Engineer: The target is an antitoxin Xre/MbcA/ParS-like toxin-binding domain-containing protein from *Luteibacter yeojuensis*; the chain modelled may be one domain of it. The binder is an antibody Fv, with VH and VL each numbered sequentially from its first residue.

Target sequence: MDMLAVLDQASRIDPDRGRVYRWYADDPIAGLGDRTAADLVRAGETSRLLALLREIEAAERSARHVRGK

Starting design: VH: EVQLVESGGGLVQPGGSLRLSCAASGFSFGSRYMHWVRQAPGKGLEWVAGIDTNDGSTYYADSVKGRFTISADTSKNTAYLQMNSLRAEDTAVYYCARTNYLDRGLLLYWGQGTLVTVSS VL: DIQMTQSPSSLSASVGDRVTITCRASQDISNFLAWYQQKPGKAPKLLISWASSLQSGVPSRFSGSGSGTDFTLTISSLQPEDFATYYCQQFRDLPLTFGQGTKVEIK

Here is the predicted structure of the unmutated complex.
């Protein structure tokens, strides 16, 4: 459940599910202790990660250079 | 261990061209954005250009738009900055920098810089 | 474009001093604020991301605070290796923009 929530939120930023899953499993997140998304979910920090992803998504949607496409 | 190495800097006359390269190594998973940031001697940092390596979208500072072109070769893990119509005010150390996977602008990794001098 | 105004432009301080550097954005950037340290002849080094998150390997004497438009970098007890130039940077929108820098010098 928590894993799916994180994958769903990240997919709003990058619709390529393969890249999103590899990021979830393998990519250390700067600013969150160099832990992967999977590590953060196991540690019970899912809400913190989702909040970060929502901020990134909001910045992407307001982005001036991707409007209208 | 993540490393970024810039090359291609040098002395060039006004109106000339240079091509900078930024080779990246040590990534277990590729970053999303590559950026060029420059610093004139004794001055602050100025963003120059960026490329989203997922879809190839490019972005430029107004001061360089139409003169500079950023590109990437993901198979070589390398970004390039083609600089045309160079001016004295383009004199700077040029750094390449890379982001995390999902954000556009947090400059996590930096190269050592390469000096571009534009002078008669 | 989002303007970043950093204050002061320079300061002199002694080892052990508490140092505070401020950064103001011309519009709301939420927590999309980074702090970098740069020593002469070196590339900038990321110290703090997301306004307040300390990067791995950065001493705990560094802290960041703020959200929206007003941000602060604090060094609680200045050490000899902290004499450098510090930059804030917003990363909410392109173009990416930096403060003009704060040079921290030995008194």
């Amino acid at each position: 459940m928590d894993m799916l929530a994180v994958l769903d939120q990240a997919s709003r930023i990058d619709p390529d599910r393969g890249r999103v899953y590899r990021w979830y499993a393998d990519d250390p997140i700067a600013g969150l202790g160099d832990r992967t998304a999977a590590d953060l979910v196991r540690a019970g920090e899912t809400s913190r990660l989702l909040a970060l992803l929502r901020e990134i998504e909001a910045a992407e949607r307001s982005a001036r250079h991707v409007r209208g496409k | 261990e993540v490393q970024l190495v810039e090359s291609g800097g040098g002395l060039v006359q006004p109106g000339g061209s240079l091509r900078l390269s930024c080779a990246a190594s040590g990534f277990s998973f590729g970053s999303r954005y590559m950026h060029w940031v420059r610093q004139a001697p004794g001055k602050g940092l100025e963003w120059v250009a960026g490329i989203d390596t997922n879809d190839g979208s490019t972005y430029y500072a107004d001061s360089v738009k139409g003169r500079f072109t950023i590109s990437a070769d993901t198979s070589k893990n390398t970004a390039y900055l083609q600089m045309n119509s160079l001016r004295a005010e383009d004199t700077a150390v040029y750094y390449c920098a890379r982001t995390n996977y999902l954000d556009r602008g947090l400059l996590l990794y930096w190269g050592q810089g390469t000096l571009v001098t534009v002078s008669s | 474009d989002i303007q970043m105004t950093q204050s002061p432009s320079s300061l002199s301080a002694s080892v052990g001093d508490r140092v505070t550097i401020t950064c103001r954005a011309s519009q709301d950037i939420s927590n999309f604020l980074a702090w970098y340290q740069q020593k002469p002849g070196k590339a900038p080094k990321l110290l703090i991301s997301w306004a307040s998150s300390l990067q791995s390997g950065v001493p705990s004497r560094f802290s960041g605070s703020g959200s929206g438009t007003d941000f602060t970098l604090t060094i609680s007890s200045l050490q000899p290796e902290d004499f450098a130039t510090y930059y804030c940077q917003q990363f909410r929108d392109l173009p990416l923009t930096f403060g003009q820098g704060t040079k921290v010098e030995i008194k």

How does the starting design sit?

Analyst: Every structure and binding effect discussed here is a computed prediction; nothing has been measured. In the model, both chains share the site. VH Y101 and L102 press on target W23, with Y101 also hydrogen-bonding to target D14 and L102 reaching target I13. VH R32 forms a salt bridge with target E60, and VH F29 lies against target R22, W23 and D27. On the other side, VL W50 covers target L52 and I56, VL F32 rests on target E55 and A59, and VL R92 contacts target A59 and S62. Smaller polar VL residues, S30, S53 and S56, hydrogen-bond to target E55, G31 and D34.

Engineer: Take VH Y59N/VL S49Y first. What do the old residues do?

Analyst: Both sit at the edge. VH Y59 only grazes target V66, and VL S49 lightly meets target A30 and G31. Predicted binding is greatly reduced, so the starting design remains the best design so far. The model settles on no reliable pose for the variant, so there are no new contacts to interpret. A bulky tyrosine replacing a small serine may crowd the VL side, but the two mutations are not separated.

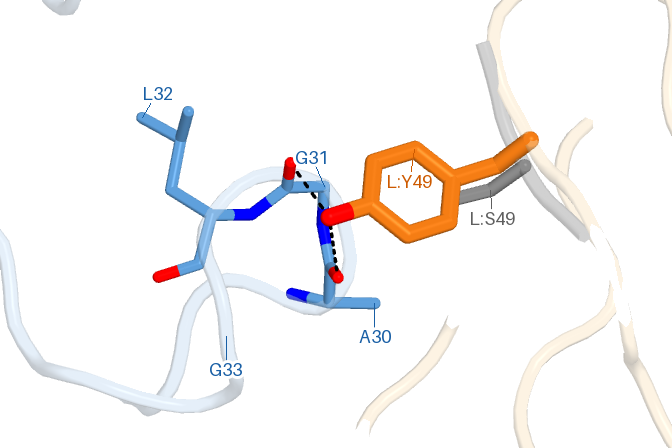
Close-up of VL S49Y near target A30, G31, L32 and G33, with the old side chain gray, the new one orange and the target blue. Each close-up shows one of several predicted models, with close polar atoms joined by dashes; the text goes by what most predictions agree on, which may be fewer bonds.

Engineer: On the same design, what about VH L102V/VL D93N?

Analyst: VH L102 packs against target I13 and W23, while VL D93 makes slight contact with target S62. This variant is predicted to diminish binding. V102 keeps W23 and meets target I56 but loses I13, and N93 has no steady target contact. Valine is smaller than leucine, so it probably fills the greasy pocket less well. Nearby, VH Y59 gains contact with target R67 and VH F29 loses D27.

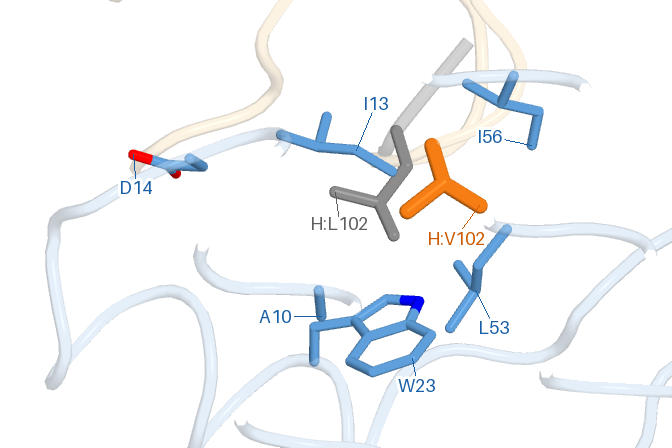
Close-up of VH L102V with target A10, I13, D14, W23, L53 and I56.

Engineer: And the same VH mutation with a different partner, VH L102V/VL S49T?

Analyst: The old residues are the I13 and W23 contact at VH 102 and the light touch on target A30 and G31 at VL 49. The modelled interface deteriorates badly, and the best design so far stands. With no dependable pose, the contacts cannot say how much of the damage belongs to either mutation.

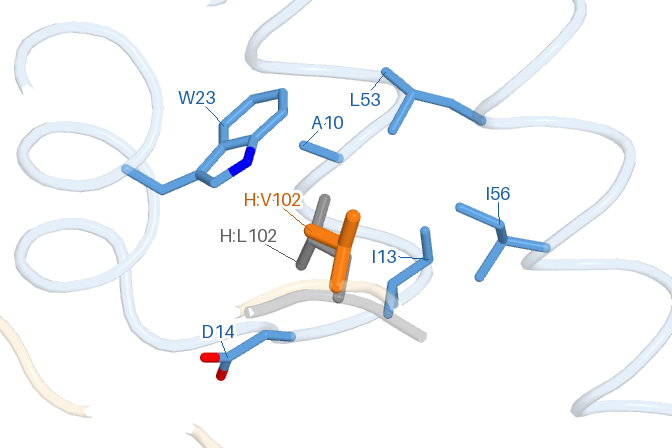
Close-up of VH L102V with target A10, I13, D14, W23, L53 and I56.

Engineer: Next is VL W50F/D93Y, both in VL.

Analyst: W50 packs on target L52 and I56; D93 slightly touches target S62. Predicted binding is reduced, and the variant is set aside. Yet F50 still covers L52 and I56, and Y93 now packs on S62. The listed contacts don't explain the loss, though phenylalanine does offer a smaller aromatic surface than tryptophan.

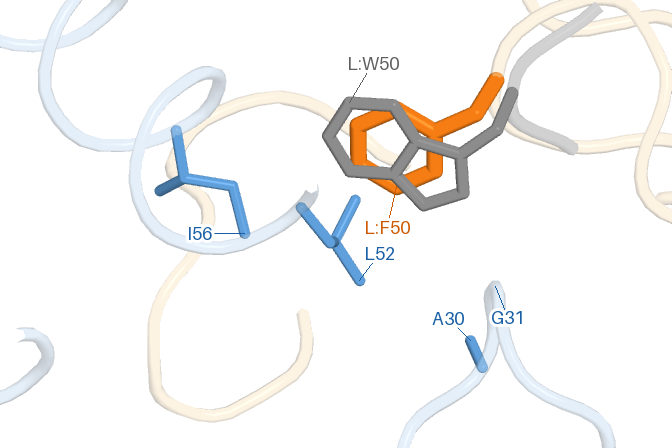
Close-up of VL W50F with target A30, G31, L52 and I56.

Engineer: What happens with VH L102V/VL S30Y?

Analyst: Here the valine change at the I13 and W23 contact is joined by replacement of VL S30, which hydrogen-bonds to target E55. Binding is predicted to diminish sharply, leaving the best design so far unchanged. The variant has no trustworthy pose. Tyrosine may be too large for the serine's place, but that is only an inference.

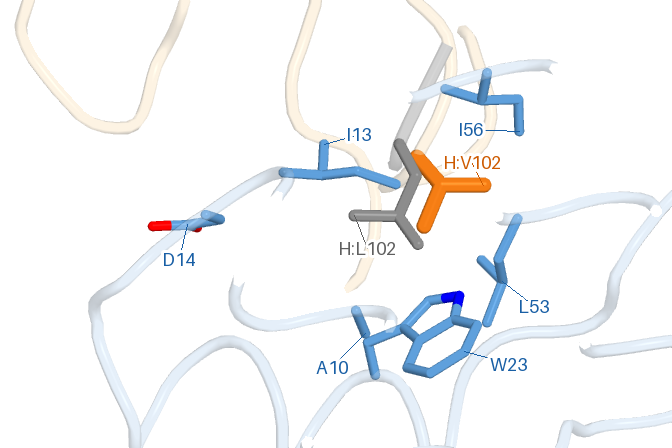
Close-up of VH L102V with target A10, I13, D14, W23, L53 and I56.

Engineer: Now VL R92S/D93N, two neighbors in one loop.

Analyst: R92 packs on target A59 and hydrogen-bonds to target S62; D93 only brushes S62. Predicted binding is reduced, so neither mutation is kept. S92 merely grazes A59, and N93 holds no steady contact. Serine is probably too short to replace what arginine does here.

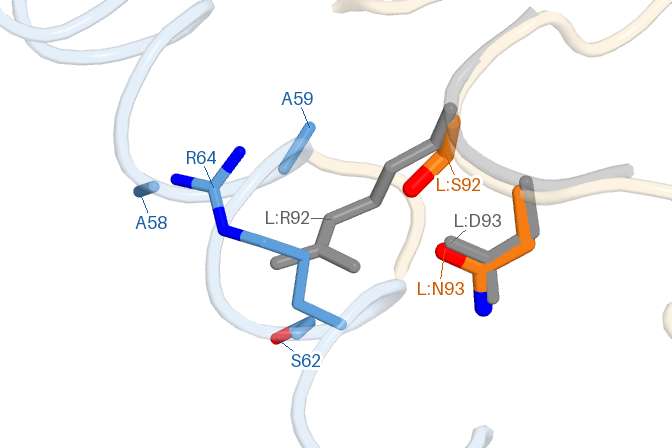
Close-up of VL R92S/D93N with target A58, A59, S62 and R64.

Engineer: A heavier change: VH R32E/L102E/D103F/R104S.

Analyst: Two of the four old residues, R32 and R104, contact target E60, the first through a salt bridge. L102 packs on target I13 and W23, and D103 lightly touches target I56. Predicted binding falls steeply, and the best design so far does not change. No reliable pose emerges. Charge offers a likely reason: E32 would put a negative side chain where a positive one had faced acidic E60.

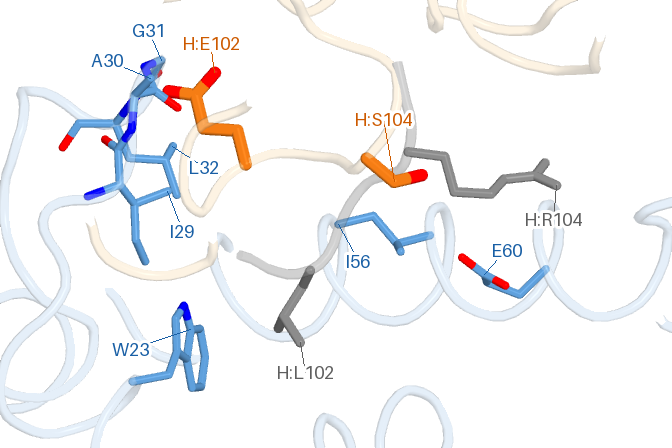
Close-up of VH R104S/L102E, with the variant laid onto the earlier design's pose, near target W23, I29, A30, G31, L32, I56 and E60.

Engineer: Then VH D103L/VL F32Y/W50I/R92F. What is at stake?

Analyst: Much of the VL surface: F32 on target E55 and A59, W50 on L52 and I56, and R92 on A59 and S62. VH D103 adds a slight touch on I56. The modelled interface deteriorates severely, so this variant is dropped. It has no settled pose. Replacing W50 with isoleucine removes a broad aromatic surface, a plausible but unisolated cause.

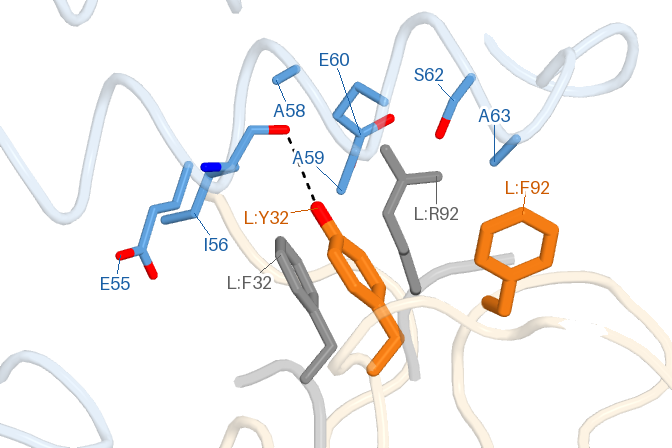
Close-up of VL F32Y/R92F with target E55, I56, A58, A59, E60, S62 and A63.

Engineer: How does VH F29Y/R32K/L108F/VL F32R compare?

Analyst: F29 touches target R22, W23 and D27; R32 pairs with E60; L108 packs on A30; VL F32 rests on E55 and A59. Predicted binding is reduced, and the best design so far holds. There are real gains: Y29 hydrogen-bonds to D27, F108 also reaches P28 and D34, and VL R32 forms a salt bridge with E55. Against them, K32 loses the E60 salt bridge and sits near target R64, another positive charge. VH N54 and VL S30 also lose their hydrogen bonds to D14 and E55. The contacts don't show which change decides the result.

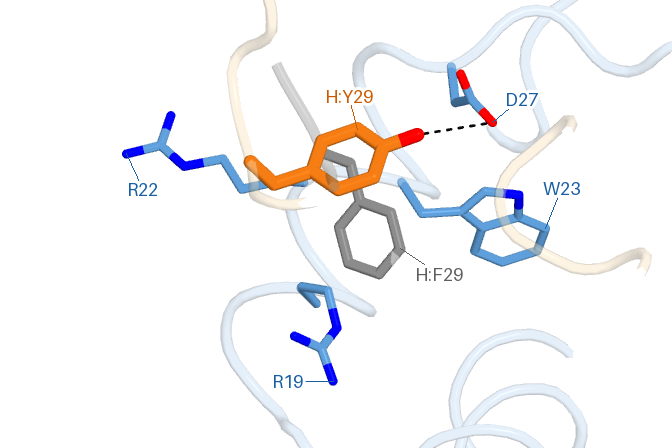
Close-up of VH F29Y, with the old binder laid onto the new pose, near target R19, R22, W23 and D27.

Engineer: And VH Y59Q/L108I/VL F32I/S49T?

Analyst: Y59 grazes target V66, L108 packs on A30, VL F32 covers E55 and A59, and S49 lightly touches A30 and G31. This variant is predicted to diminish binding strongly, so it is not carried forward. Q59 merely grazes R67, while I108 and T49 keep their old neighbors. I32 retains A59 but not E55, perhaps because it lacks the flat aromatic ring. The VH R32 salt bridge with E60 is also lost.

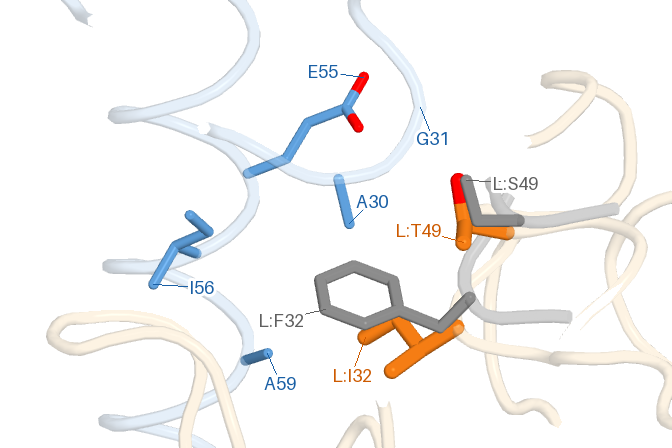
Close-up of VL F32I/S49T with target A30, G31, E55, I56 and A59.

Engineer: Try VL N31T/R92Y on that same design.

Analyst: N31 has no steady target contact; R92 packs on target A59 and hydrogen-bonds to S62. Predicted binding is improved, and this variant becomes the best design so far. T31 still makes no steady contact, while Y92 keeps A59 without the S62 hydrogen bond. An aromatic face may suit the small, nonpolar A59, although the pair was not split. VH Y59 also now packs on target R67.

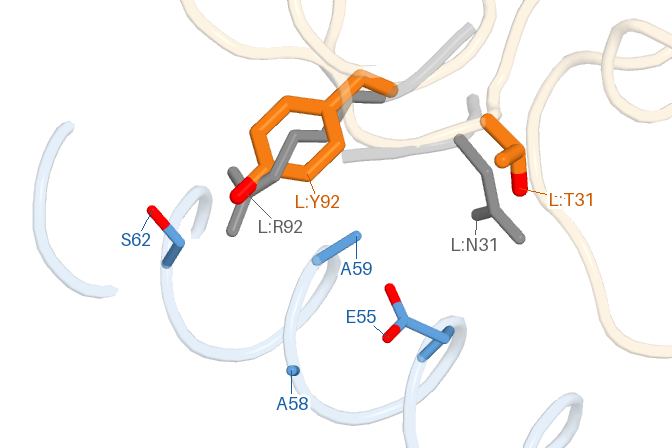
Close-up of VL R92Y/N31T with target E55, A58, A59 and S62.

Engineer: Building on that, what about VH N54D/VL F32Y?

Analyst: VH N54 hydrogen-bonds to target D14 and packs on R19. VL F32 now covers E55, I56 and A59. Predicted binding is sharply reduced, so the N31T/R92Y design stays in place. The model finds no confident arrangement. D54 would bring a second negative charge toward D14, a likely source of repulsion.

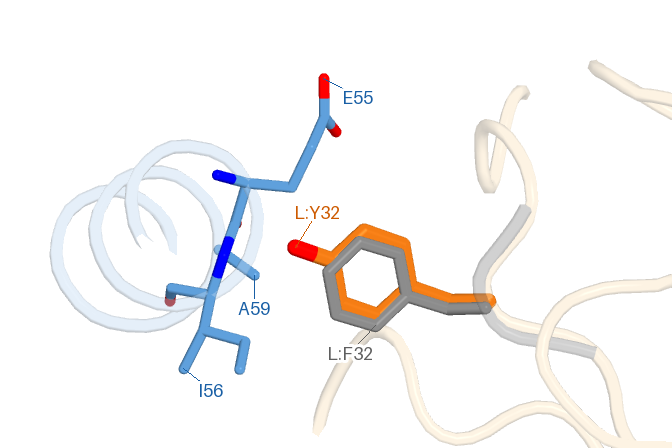
Close-up of VL F32Y, with the variant laid onto the earlier design's pose, near target E55, I56 and A59.

Engineer: Next, VH F29H/Y101K/L106G/VL S49T.

Analyst: Y101 matters most on paper: it hydrogen-bonds to target D14 and packs on D14, R19 and W23. F29 packs on D27, L106 grazes A30, and VL S49 hydrogen-bonds to the G31 backbone. The modelled interface deteriorates greatly, and the best design so far is retained. Without a reliable pose, the reason stays tentative: K101 gives up an aromatic ring beside W23 and adds positive charge near R19.

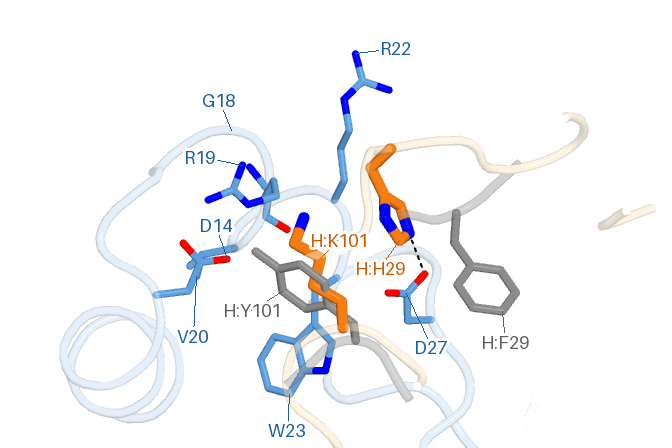
Close-up of VH Y101K/F29H with target D14, G18, R19, V20, R22, W23 and D27.

Engineer: What about VH D103N/R104G/VL F32S/S49E?

Analyst: R104 packs on target E60 and hydrogen-bonds to the A59 backbone, though it lies near like-charged R67. D103 grazes I56, VL F32 covers E55, I56 and A59, and S49 hydrogen-bonds to the G31 backbone. Binding is predicted to drop sharply; nothing is carried forward. No pose can be trusted. Glycine at 104 leaves no positive side chain to face E60, which probably hurts.

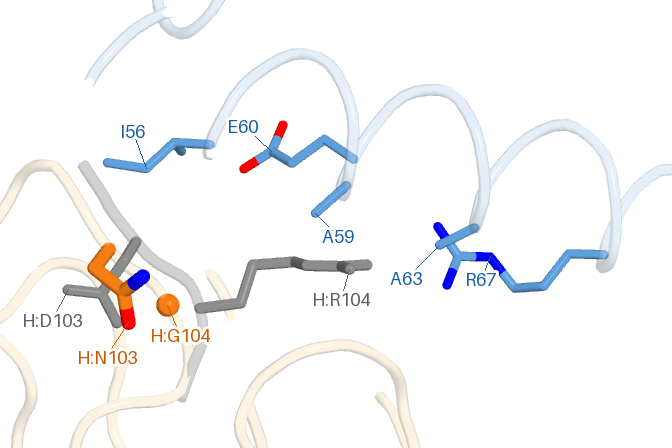
Close-up of VH R104G/D103N, with the variant laid onto the earlier design's pose, near target I56, A59, E60, A63 and R67.

Engineer: Now four in VH: F29R/Y33I/Y59R/L108V.

Analyst: F29 packs on target D27, Y59 packs on R67, L108 grazes A30, and Y33 has no steady contact. This variant is predicted to boost binding by a large margin and becomes the best design so far. The pose shifts. I33 now packs on target V66 and R67, and R59 packs on V66 and hydrogen-bonds to the H65 backbone. R29 and V108 make only slight contacts. VH D52, unmutated, reaches R67 and the G68 backbone. The R32 salt bridge with E60 disappears, so it is not essential in this pose. The gain likely reflects better use of the target's tail, but no single mutation can claim it.

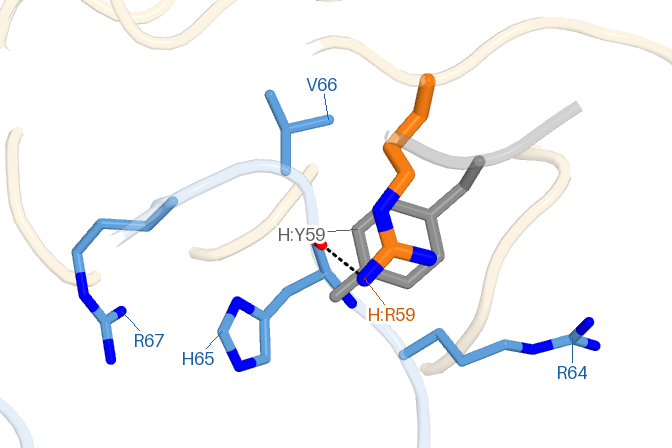
Close-up of VH Y59R with target R64, H65, V66 and R67.

Engineer: From this new design, how does VH D52E/Y109P fare?

Analyst: D52 packs on target R67 and hydrogen-bonds to the G68 backbone; Y109 grazes P28. Predicted binding is reduced, so D52 and Y109 stay. E52 still packs on R67 but loses the G68 hydrogen bond, and P109 has no steady contact. Glutamate keeps the charge, yet its extra length may fit this spot less well. R29 does gain a salt bridge with target D26, evidently without compensating.

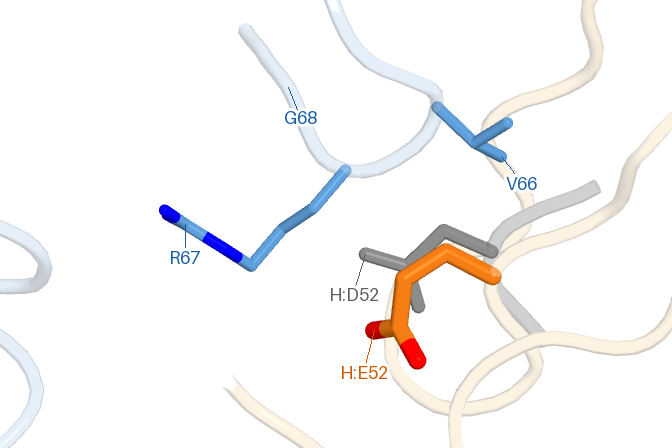
Close-up of VH D52E with target V66, R67 and G68.

Engineer: Which design finishes as the overall best?

Analyst: The one carrying VH F29R/Y33I/Y59R/L108V and VL N31T/R92Y. Its predicted binding is far better than the starting design's, and its modelled interface is confident.

Final design: VH: EVQLVESGGGLVQPGGSLRLSCAASGFSRGSRIMHWVRQAPGKGLEWVAGIDTNDGSTRYADSVKGRFTISADTSKNTAYLQMNSLRAEDTAVYYCARTNYLDRGLLVYWGQGTLVTVSS VL: DIQMTQSPSSLSASVGDRVTITCRASQDISTFLAWYQQKPGKAPKLLISWASSLQSGVPSRFSGSGSGTDFTLTISSLQPEDFATYYCQQFYDLPLTFGQGTKVEIK

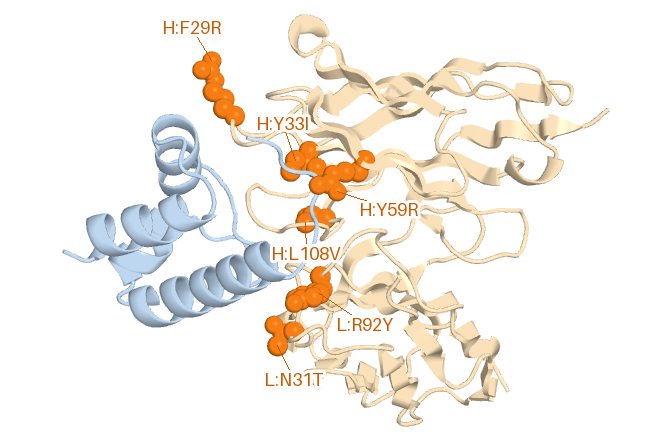
The whole final complex, with the target pale blue, the binder pale orange and the side chains that differ from the start shown as orange spheres.

Engineer: So what does this target want from a binder?

Analyst: The predictions favor three zones working together. Around target I13 and W23, they favor leucine at VH 102 and tyrosine at VH 101; valine or glutamate at 102 and lysine at 101 appear only in weaker variants. Along the helix bearing E55, I56 and A59, they favor aromatics: F32 and W50 in VL, with Y92 beside them. Aromaticity alone is no guarantee, since variants with Y32, F50 or F92 all fall short, though always alongside other mutations.

At the target's tail, the predictions favor I33 against V66, R59 reaching the H65 backbone, and D52 near R67 and G68. These come as a group, so their separate worth is unknown.

Charge needs matching: a positive R104 suits acidic E60, and D93 in VL pairs with target R64 in the final model. It is sensible to avoid acids facing D14 or E60, and to keep the small serine at VL 49, where tyrosine, threonine and glutamate all occur in weaker variants. Because most mutations were tried in combination, these are preferences to test, not rules.